A nanobody against an actinomycete polyketide cyclase

The starting design was a nanobody (VHH) modelled against one face of a polyketide cyclase from Actinomycetes, on a site made mostly of β-strands. All structures and outcomes here were computed, not measured in an assay.

Target sequence: MRRSEVSTSALGPVPVAEAWERYADPSRWADWAPHLRRVELDGVPAGGSSRLHAGMSGRVHGRLGLAVDFVVDAVDEPARTWSWTVRLVRPVPGPFRLDLHHTLVEVPDDTGTSTVAGLVLRGPAPVVLAYRPVARWALRRLVS

Starting nanobody: EVQLVESGGGLVQAGGSLRLSCVASGIGANGDFSAWYRQPPGNERDWVATIVYDTIVYADSVKGRFTVSRDNAKNTLYLQMNSLEPEDTATYYCWDITRKIWGQGTLVTVSS

Predicted complex (target, then binder):
């Protein structure tokens, strides 16, 4: 299956440092990402948390019975970027892989600054195209 | 090493239009994270607009009159400026947000 690359972004008033902490703490992902139910981190007891870092792995339980396993590939806190790879595990495991690259950009506005959350998706074309609007919805929540 | 070169500036009467171009060149050049700024004579550089992927944000002073667009095949960022006013007189710069690189600027003068 051919792999495609698509991007999306969302603008909101949440300061860039606060938006970054919403990414950097996976226990908060279900609070802003409406398509996620909960996150399990490998090597971390249920209900615990760990700060986002390269090599971190776990499972994201989505709504509608979907779940993915993930590995964090890179985190650059000064640049406010991070990347991860996810693979479907429920309803059935598959060979598909989705690569995600996240960026936060502080932009001026007339009252101070705002944040743009950007995301690049790489993976099978049907998957990235179907996920892009859901991802954009989550990004709007991240920065709102 | 990425370089940014603005062009399209000049003298125009109030109410007129100009289109500025910013051509990005060099290895790794792209326009996904870019901005326009302007520096009026004797003043500090003011933000005009930002483009990040599919998000474009404008300063209130130019909203509705200026439009940012991009031609990725040419690595070119555009600023279409309509309904120009004398207060728009400035040197206009493009800015690469990721690489922290300014272009050399192009002067726009709007006469009464």
């Amino acid at each position: 299956m051919r792999r495609s690359e698509v991007s999306t972004s969302a603008l909101g008033p949440v300061p860039v440092a606060e938006a970054w902490e919403r990414y950097a703490d996976p226990s908060r992902w279900a609070d802003w990402a409406p398509h996620l139910r909960r996150v399990e981190l490998d090597g971390v007891p249920a209900g615990g948390s760990s700060r986002l870092h390269a090599g971190m792995s776990g499972r994201v339980h989505g709504r509608l019975g979907l779940a993915v396993d993930f590995v964090v590939d890179a985190v650059d806190e000064p640049a406010r970027t991070w990347s991860w790879t996810v693979r479907l595990v429920r309803p059935v495991p598959g060979p598909f892989r989705l690569d995600l690259h996240h960026t936060l950009v502080e932009v001026p506005d007339d009252t101070g600054t705002s944040t743009v959350a950007g995301l690049v998706l790489r993976g099978p074309a049907p998957v990235v195209l179907a996920y892009r609007p859901v991802a954009r919805w989550a990004l709007r929540r991240l920065v709102s | 090493e990425v370089q940014l070169v603005e062009s399209g500036g000049g003298l125009v009467q109030a109410g007129g239009s100009l289109r500025l171009s910013c051509v990005a060149s060099g290895i790794g050049a792209n326009g996904d994270f870019s901005a326009w700024y302007r520096q009026p004579p004797g003043n500090e550089r003011d933000w005009v607009a930002t483009i990040v992927y599919d998000t474009i944000v404008y300063a209130d002073s130019v909203k509705g009159r200026f439009t940012v667009s991009r031609d990725n095949a040419k690595n070119t960022l555009y600023l279409q400026m309509n309904s120009l006013e004398p207060e728009d007189t400035a040197t206009y710069y493009c800015w690469d947000i990721t690489r922290k690189i300014w272009g050399q600027g192009t002067l726009v003068t709007v006469s009464s």

Numbering is sequential along each chain, not by an antibody scheme. The binder's CDR2 lay along the target strand bearing Ser9, to which Val52, Asp54 and Thr55 all made hydrogen bonds. Asp54 also formed a salt bridge with target Arg136, while Tyr53 covered target Ser7, Ser9, Gly118 and Val120. Binder Phe33, Thr50, Val57 and Ile97 rested on a largely nonpolar patch comprising target Thr103, Val105, Val107 and Leu11. From the framework, Trp47 and Asp60 reached the target's Pro108 to Asp110 stretch. Each trial changed the binder and was compared with the parent, the best design up to that point.

Trial 1. With D54E in CDR2 and T98L in CDR3, the design was predicted to bind more tightly. The longer Glu54 gave up the salt bridge to target Arg136 but hydrogen-bonded to target Thr8 as well as Ser9. Leu98 grazed target Thr103 and Val105, where threonine had made no lasting contact, and binder Val52 lost touch with Val105. Either change could explain the gain, and both were carried forward.

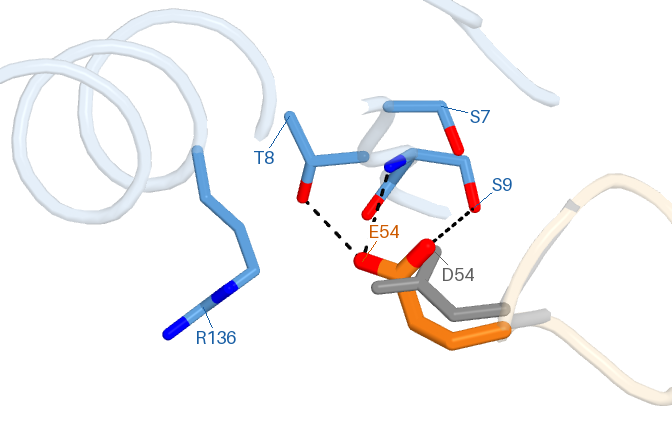
D54E near target Thr8, Ser9 and Arg136, with the old side chain gray, the new one orange and target residues blue. The close-ups each come from a single predicted structure, whose polar contacts are dashed; the text goes by what most predictions agree on, which may be fewer bonds.

Trial 2. T55Y made the modelled interface deteriorate sharply. Thr55 had hydrogen-bonded to target Ser9 and leaned on target Val116, whereas the tyrosine variant could not be placed reliably. The ring probably could not reproduce threonine's compact fit against the strand.

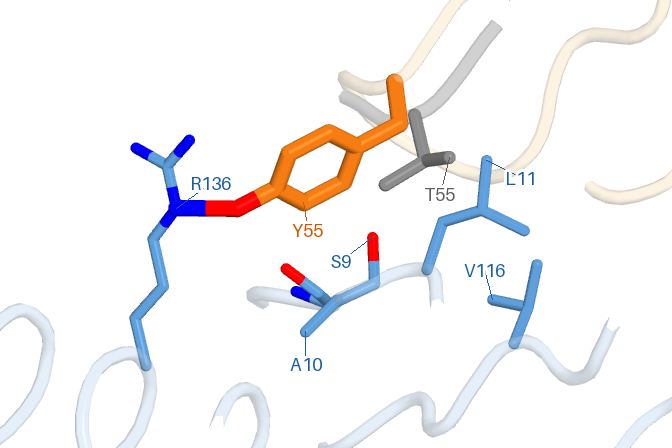
T55Y beside target Ser9, Leu11 and Val116.

Trial 3. The pair F33K and V52M was predicted to bind far more weakly. In CDR1, Lys33 kept phenylalanine's contact with target Thr103 but lost Val105. Met52 retained its backbone bond to target Ser9 and spread from Val116 onto Thr103, Val105, Ala117 and Gly118. The wider contact did not rescue the pair, perhaps because of crowding or a charge beside a nonpolar patch.

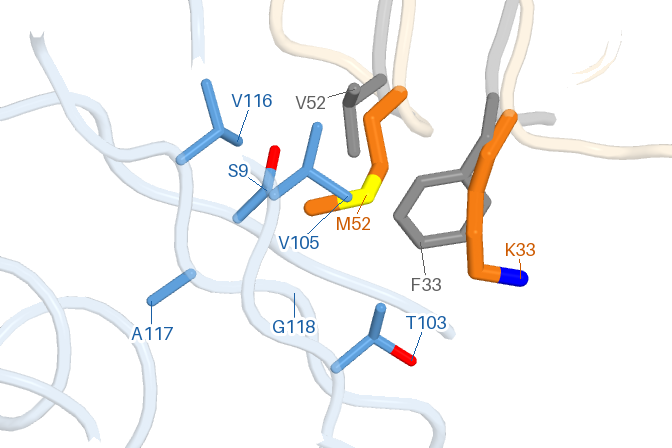
V52M and F33K with target Ser9, Thr103, Val105 and Val116.

Trial 4. Y53D gave much weaker predicted binding, with no dependable pose. The parent's tyrosine had lain across target Ser7, Thr8, Ser9, Gly118 and Val120. Glycine leaves room for a flat ring on a sheet, and a short, charged aspartate was unlikely to fill it.

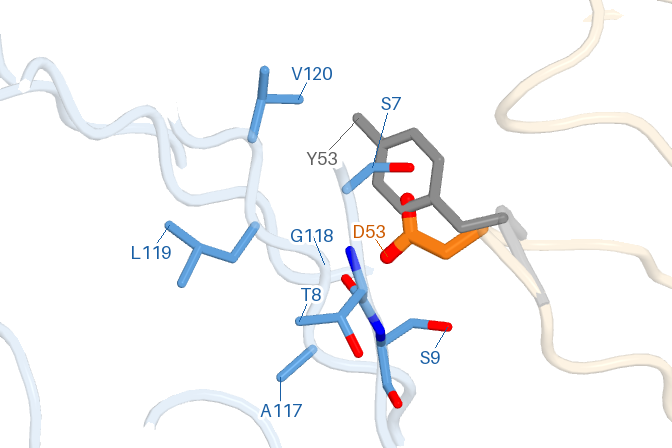
Y53D laid onto the parent's pose, near target Ser7, Gly118 and Val120.

Trial 5. When Y53D was combined with E54S, the modelled interface again deteriorated severely. The variant lacked both the ring and the glutamate that had bonded to target Thr8 and Ser9, and its position was uncertain. Y53D had done as much alone, so little could be learned about serine.

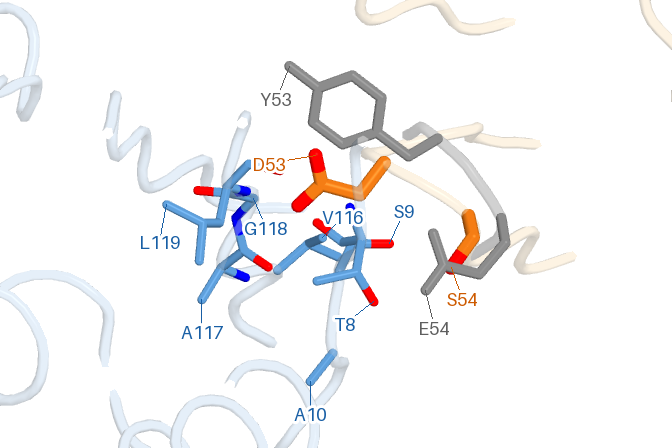
Y53D and E54S laid onto the parent's pose, near target Thr8, Ser9 and Gly118.

Trial 6. F33Y with Y53G was predicted to bind far more weakly. No trustworthy pose showed whether Tyr33 could take over phenylalanine's place on target Thr103 and Val105. Stripping away the ring over target Gly118 and Val120 was the likelier cause, since it was much the more drastic change.

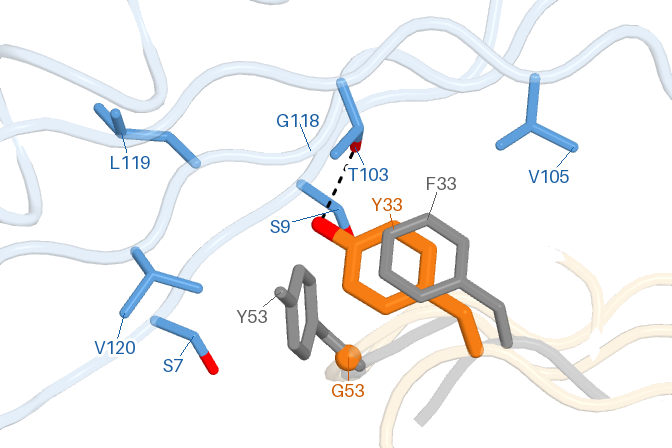
Y53G and F33Y with target Thr103, Val105, Gly118 and Val120.

Trial 7. After T50F and I97L, the modelled interface deteriorated. Phe50 extended threonine's contact with target Val107 to Pro108, but Leu97 only brushed target Val105, on which isoleucine had sat firmly. Looser packing at 97 or excess bulk at 50 may have been responsible.

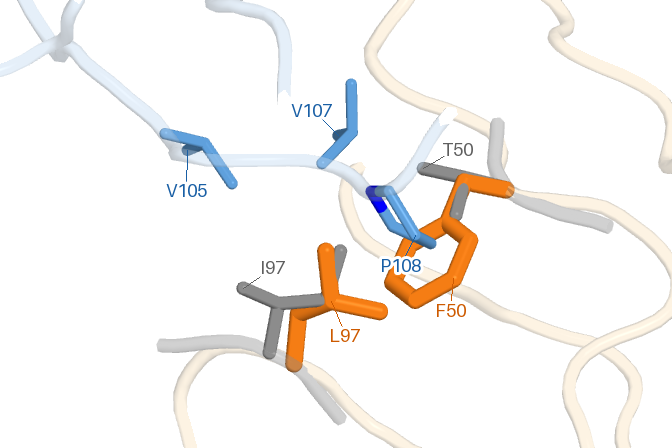
T50F and I97L beside target Val105, Val107 and Pro108.

Trial 8. Predicted binding became much weaker with T55D, and the binder had no well-defined placement. Aspartate is close to threonine in size, so bulk alone seemed an incomplete account of this position. It offers neither a hydroxyl for target Ser9 nor a methyl for target Val116, and its charge is costly to bury.

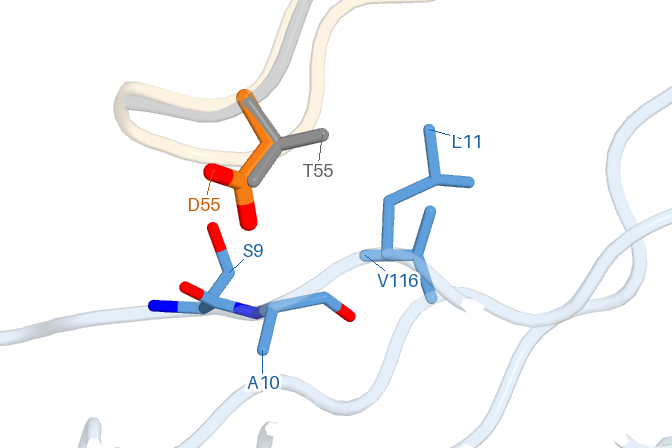
T55D laid onto the parent's pose, near target Ser9 and Val116.

Trial 9. Y53N and I97Y together caused a steep deterioration of the modelled interface. Without a credible pose, Tyr97 could not be compared with isoleucine on target Val105. Asparagine is neutral, which suggested that losing the ring over target Gly118 mattered even without an added charge, though the second change left this uncertain.

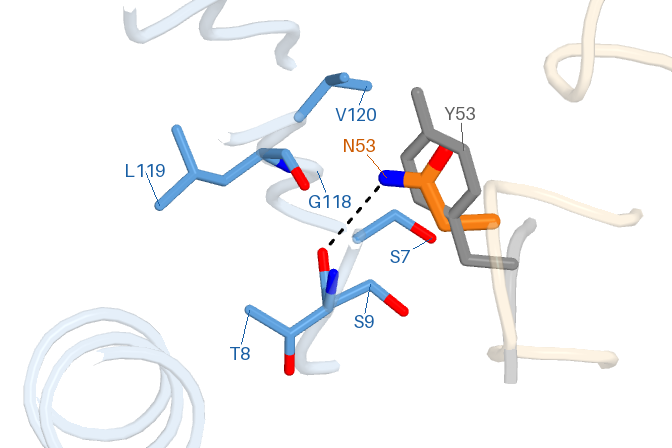
Y53N near target Ser7, Ser9, Gly118 and Val120.

Trial 10. The T55Q variant was predicted to bind far more weakly. Gln55 still hydrogen-bonded to target Ser9 and added target Ala10 and Leu11 to its contact with Val116. However, threonine's backbone bond to Ser9 disappeared, as did that of binder Val52, and Glu54 let go of target Thr8. The longer side chain apparently pushed CDR2 out of its close fit.

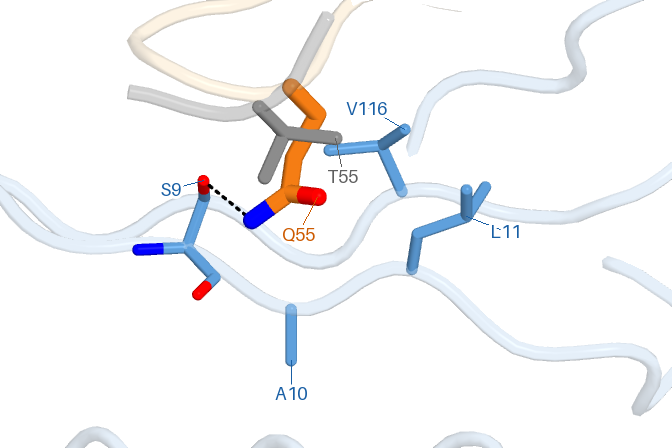
T55Q with target Ser9, Ala10, Leu11 and Val116.

Trial 11. F33K plus the reversion E54D weakened predicted binding. Lys33 again touched target Thr103 but not Val105, although binder Val52 regained that valine. Asp54 bonded to target Ser9 but lost Thr8 and did not restore the Arg136 salt bridge. Both changes removed contacts, so neither could be singled out.

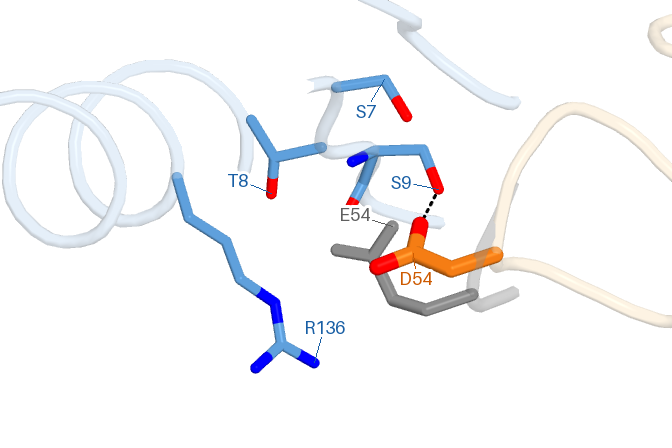
E54D near target Thr8, Ser9 and Arg136.

Trial 12. With Y53F, E54D and L98S, the modelled interface deteriorated greatly. Phe53 kept the tyrosine's contacts except target Thr8. Asp54 also lost Thr8, along with the bond to target Ser9's backbone. Ser98 gave up leucine's light touch on target Thr103 and Val105, while binder Val52 regained Val105. Because both changes from trial 1 were undone or replaced, the missing tyrosine hydroxyl could not be blamed specifically.

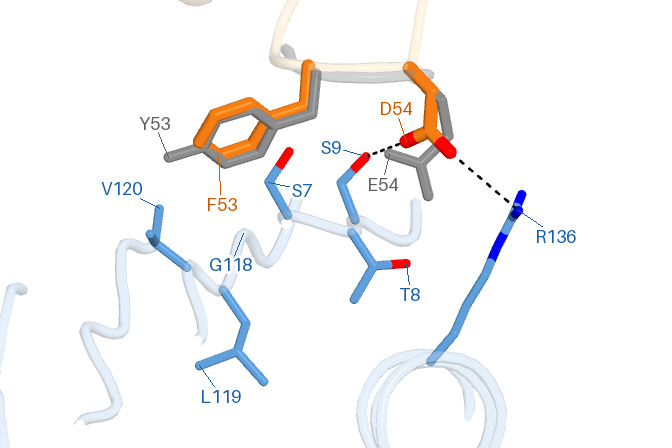
Y53F and E54D with target Thr8, Ser9, Gly118 and Val120.

Trial 13. F33H improved the modelled interface. Phenylalanine had only packed against target Thr103 and Val105, whereas histidine stayed on Thr103 and hydrogen-bonded to it. A ring with a polar edge plausibly suited this hydroxyl-bearing spot, even at the expense of contact with Val105. His33 joined the parent.

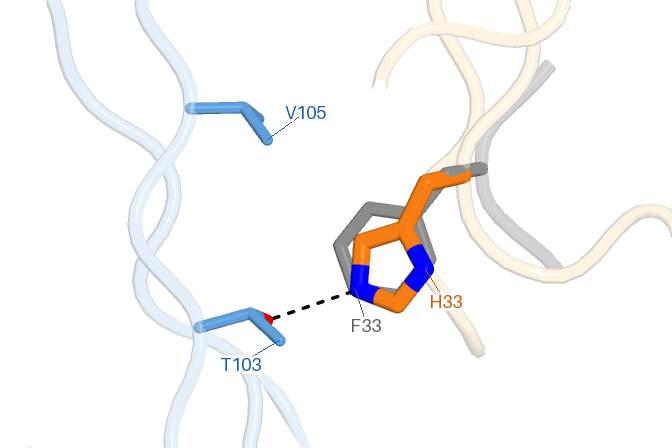
F33H beside target Thr103 and Val105.

Trial 14. The combination of I56R, V57L and I97Y was predicted to bind more tightly. Tyr97 extended isoleucine's contact with target Val105 to Val107 and Pro108, while binder Leu57 and Trp47 no longer reached Val107. Leu57 stayed on target Leu11, and binder Asp60 recovered a backbone hydrogen bond to target Asp110. Position 56 made no persistent contact before or after. Broader cover by tyrosine was a plausible cause but was not isolated, and all three changes were kept.

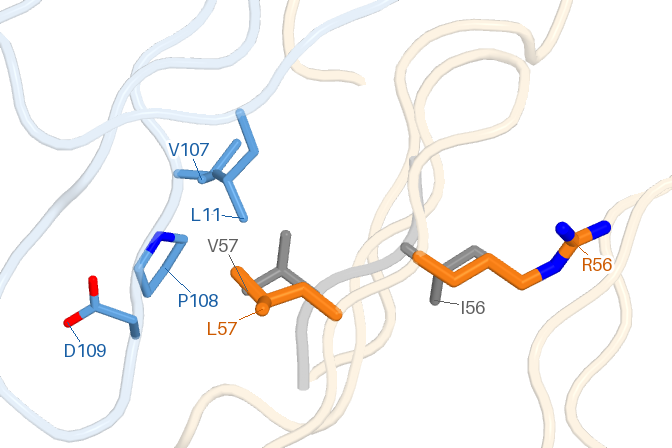
V57L and I56R near target Leu11, Val107 and Pro108.

Trial 15. D32N left predicted binding essentially unchanged. Neither aspartate nor asparagine at this CDR1 position held on to the target, so the charge seemed to matter little. The parent kept Asp32.

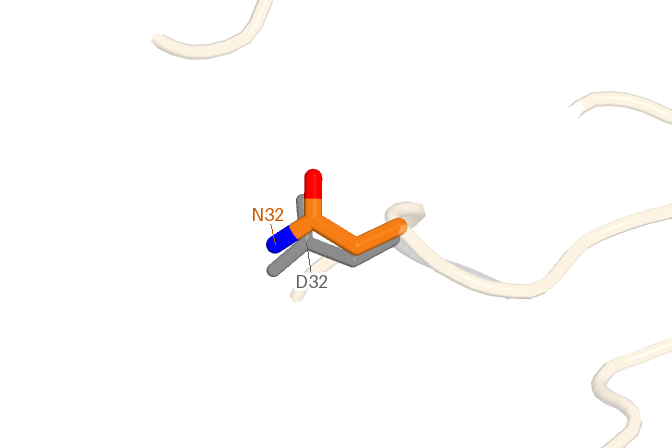
D32N, with no target residue near enough to draw.

Trial 16. T50A, L57A and L98M made the modelled interface deteriorate heavily. Ala50 and Ala57 scarcely reached target Val107 and Leu11, respectively, where their predecessors had packed, and binder Tyr97 lost target Val107 and Pro108. Met98, like leucine, only skimmed target Thr81, Thr103 and Val105. The two truncations probably left the nonpolar patch underfilled.

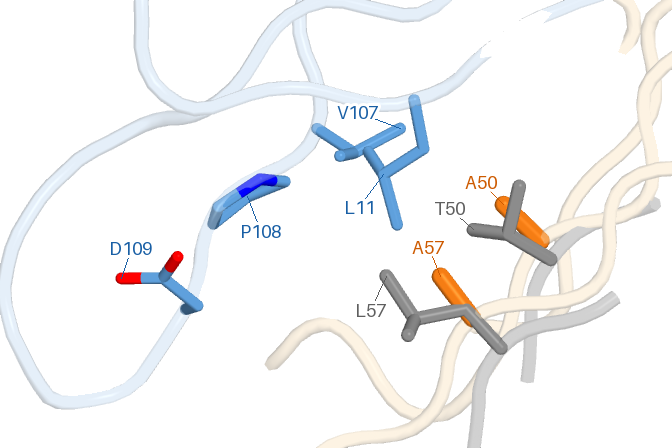
L57A and T50A near target Leu11, Val107 and Pro108.

Trial 17. A variant carrying Y53S, T55A and Y97R was predicted to bind far more weakly and found no convincing pose. It removed the ring over target Gly118, the threonine against target Ser9 and the ring along target Val105 to Pro108. Any of these losses might have sufficed.

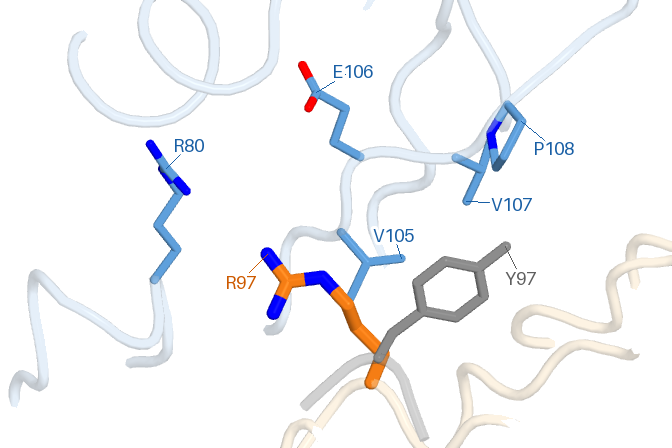
Y97R laid onto the parent's pose, near target Arg80, Val105, Val107 and Pro108.

Trial 18. S34G brought a large deterioration in the modelled interface. Neither serine nor glycine had a stable target contact, yet neighboring His33 lost its hydrogen bond to target Thr103 and its packing on Thr103 and Val105, which it touched in this parent. Binder Val52 picked up Val105. Glycine's flexibility may have loosened the backbone that positioned the histidine.

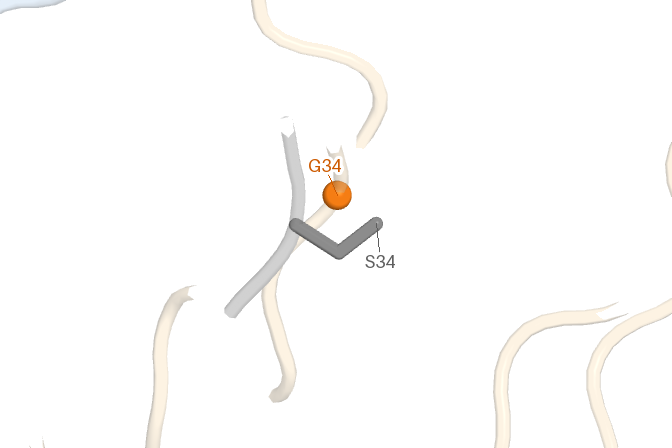
S34G, with no target residue within drawing range.

The best design was the product of trial 14, carrying F33H, D54E, I56R, V57L, I97Y and T98L. It had a confidently modelled interface and was predicted to bind far more tightly than the starting nanobody.

Final nanobody: EVQLVESGGGLVQAGGSLRLSCVASGIGANGDHSAWYRQPPGNERDWVATIVYETRLYADSVKGRFTVSRDNAKNTLYLQMNSLEPEDTATYYCWDYLRKIWGQGTLVTVSS

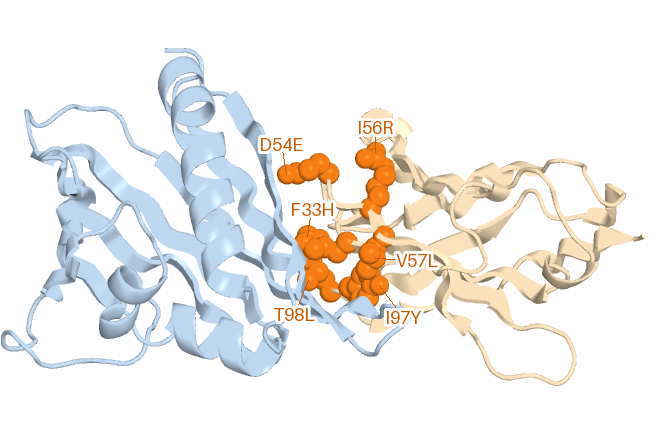
The final complex, with the target pale blue, the binder pale orange and the changed side chains as orange spheres.

The predictions favored a binder with CDR2 held closely against target Thr8 and Ser9. That meant Tyr53 spread over target Gly118 and Val120, and Thr55 bonded to Ser9 while packing on Val116. Val52 and Glu54 completed this fit, though neither was tested alone. Across the sheet, the models preferred His33 as a hydrogen-bonding partner for target Thr103, apparently supported by Ser34. The nonpolar patch of target Leu11, Val105, Val107 and Pro108 was best served by Thr50, Leu57 and Tyr97, on evidence from combined changes. The predictions argued against small or charged residues at binder position 53, replacing Thr55 and putting glycine at 34. Less directly, they also disfavored lysine at 33 and alanines at 50 and 57. Extra contacts did not pay when they came at the cost of the backbone hydrogen bonds to target Ser9.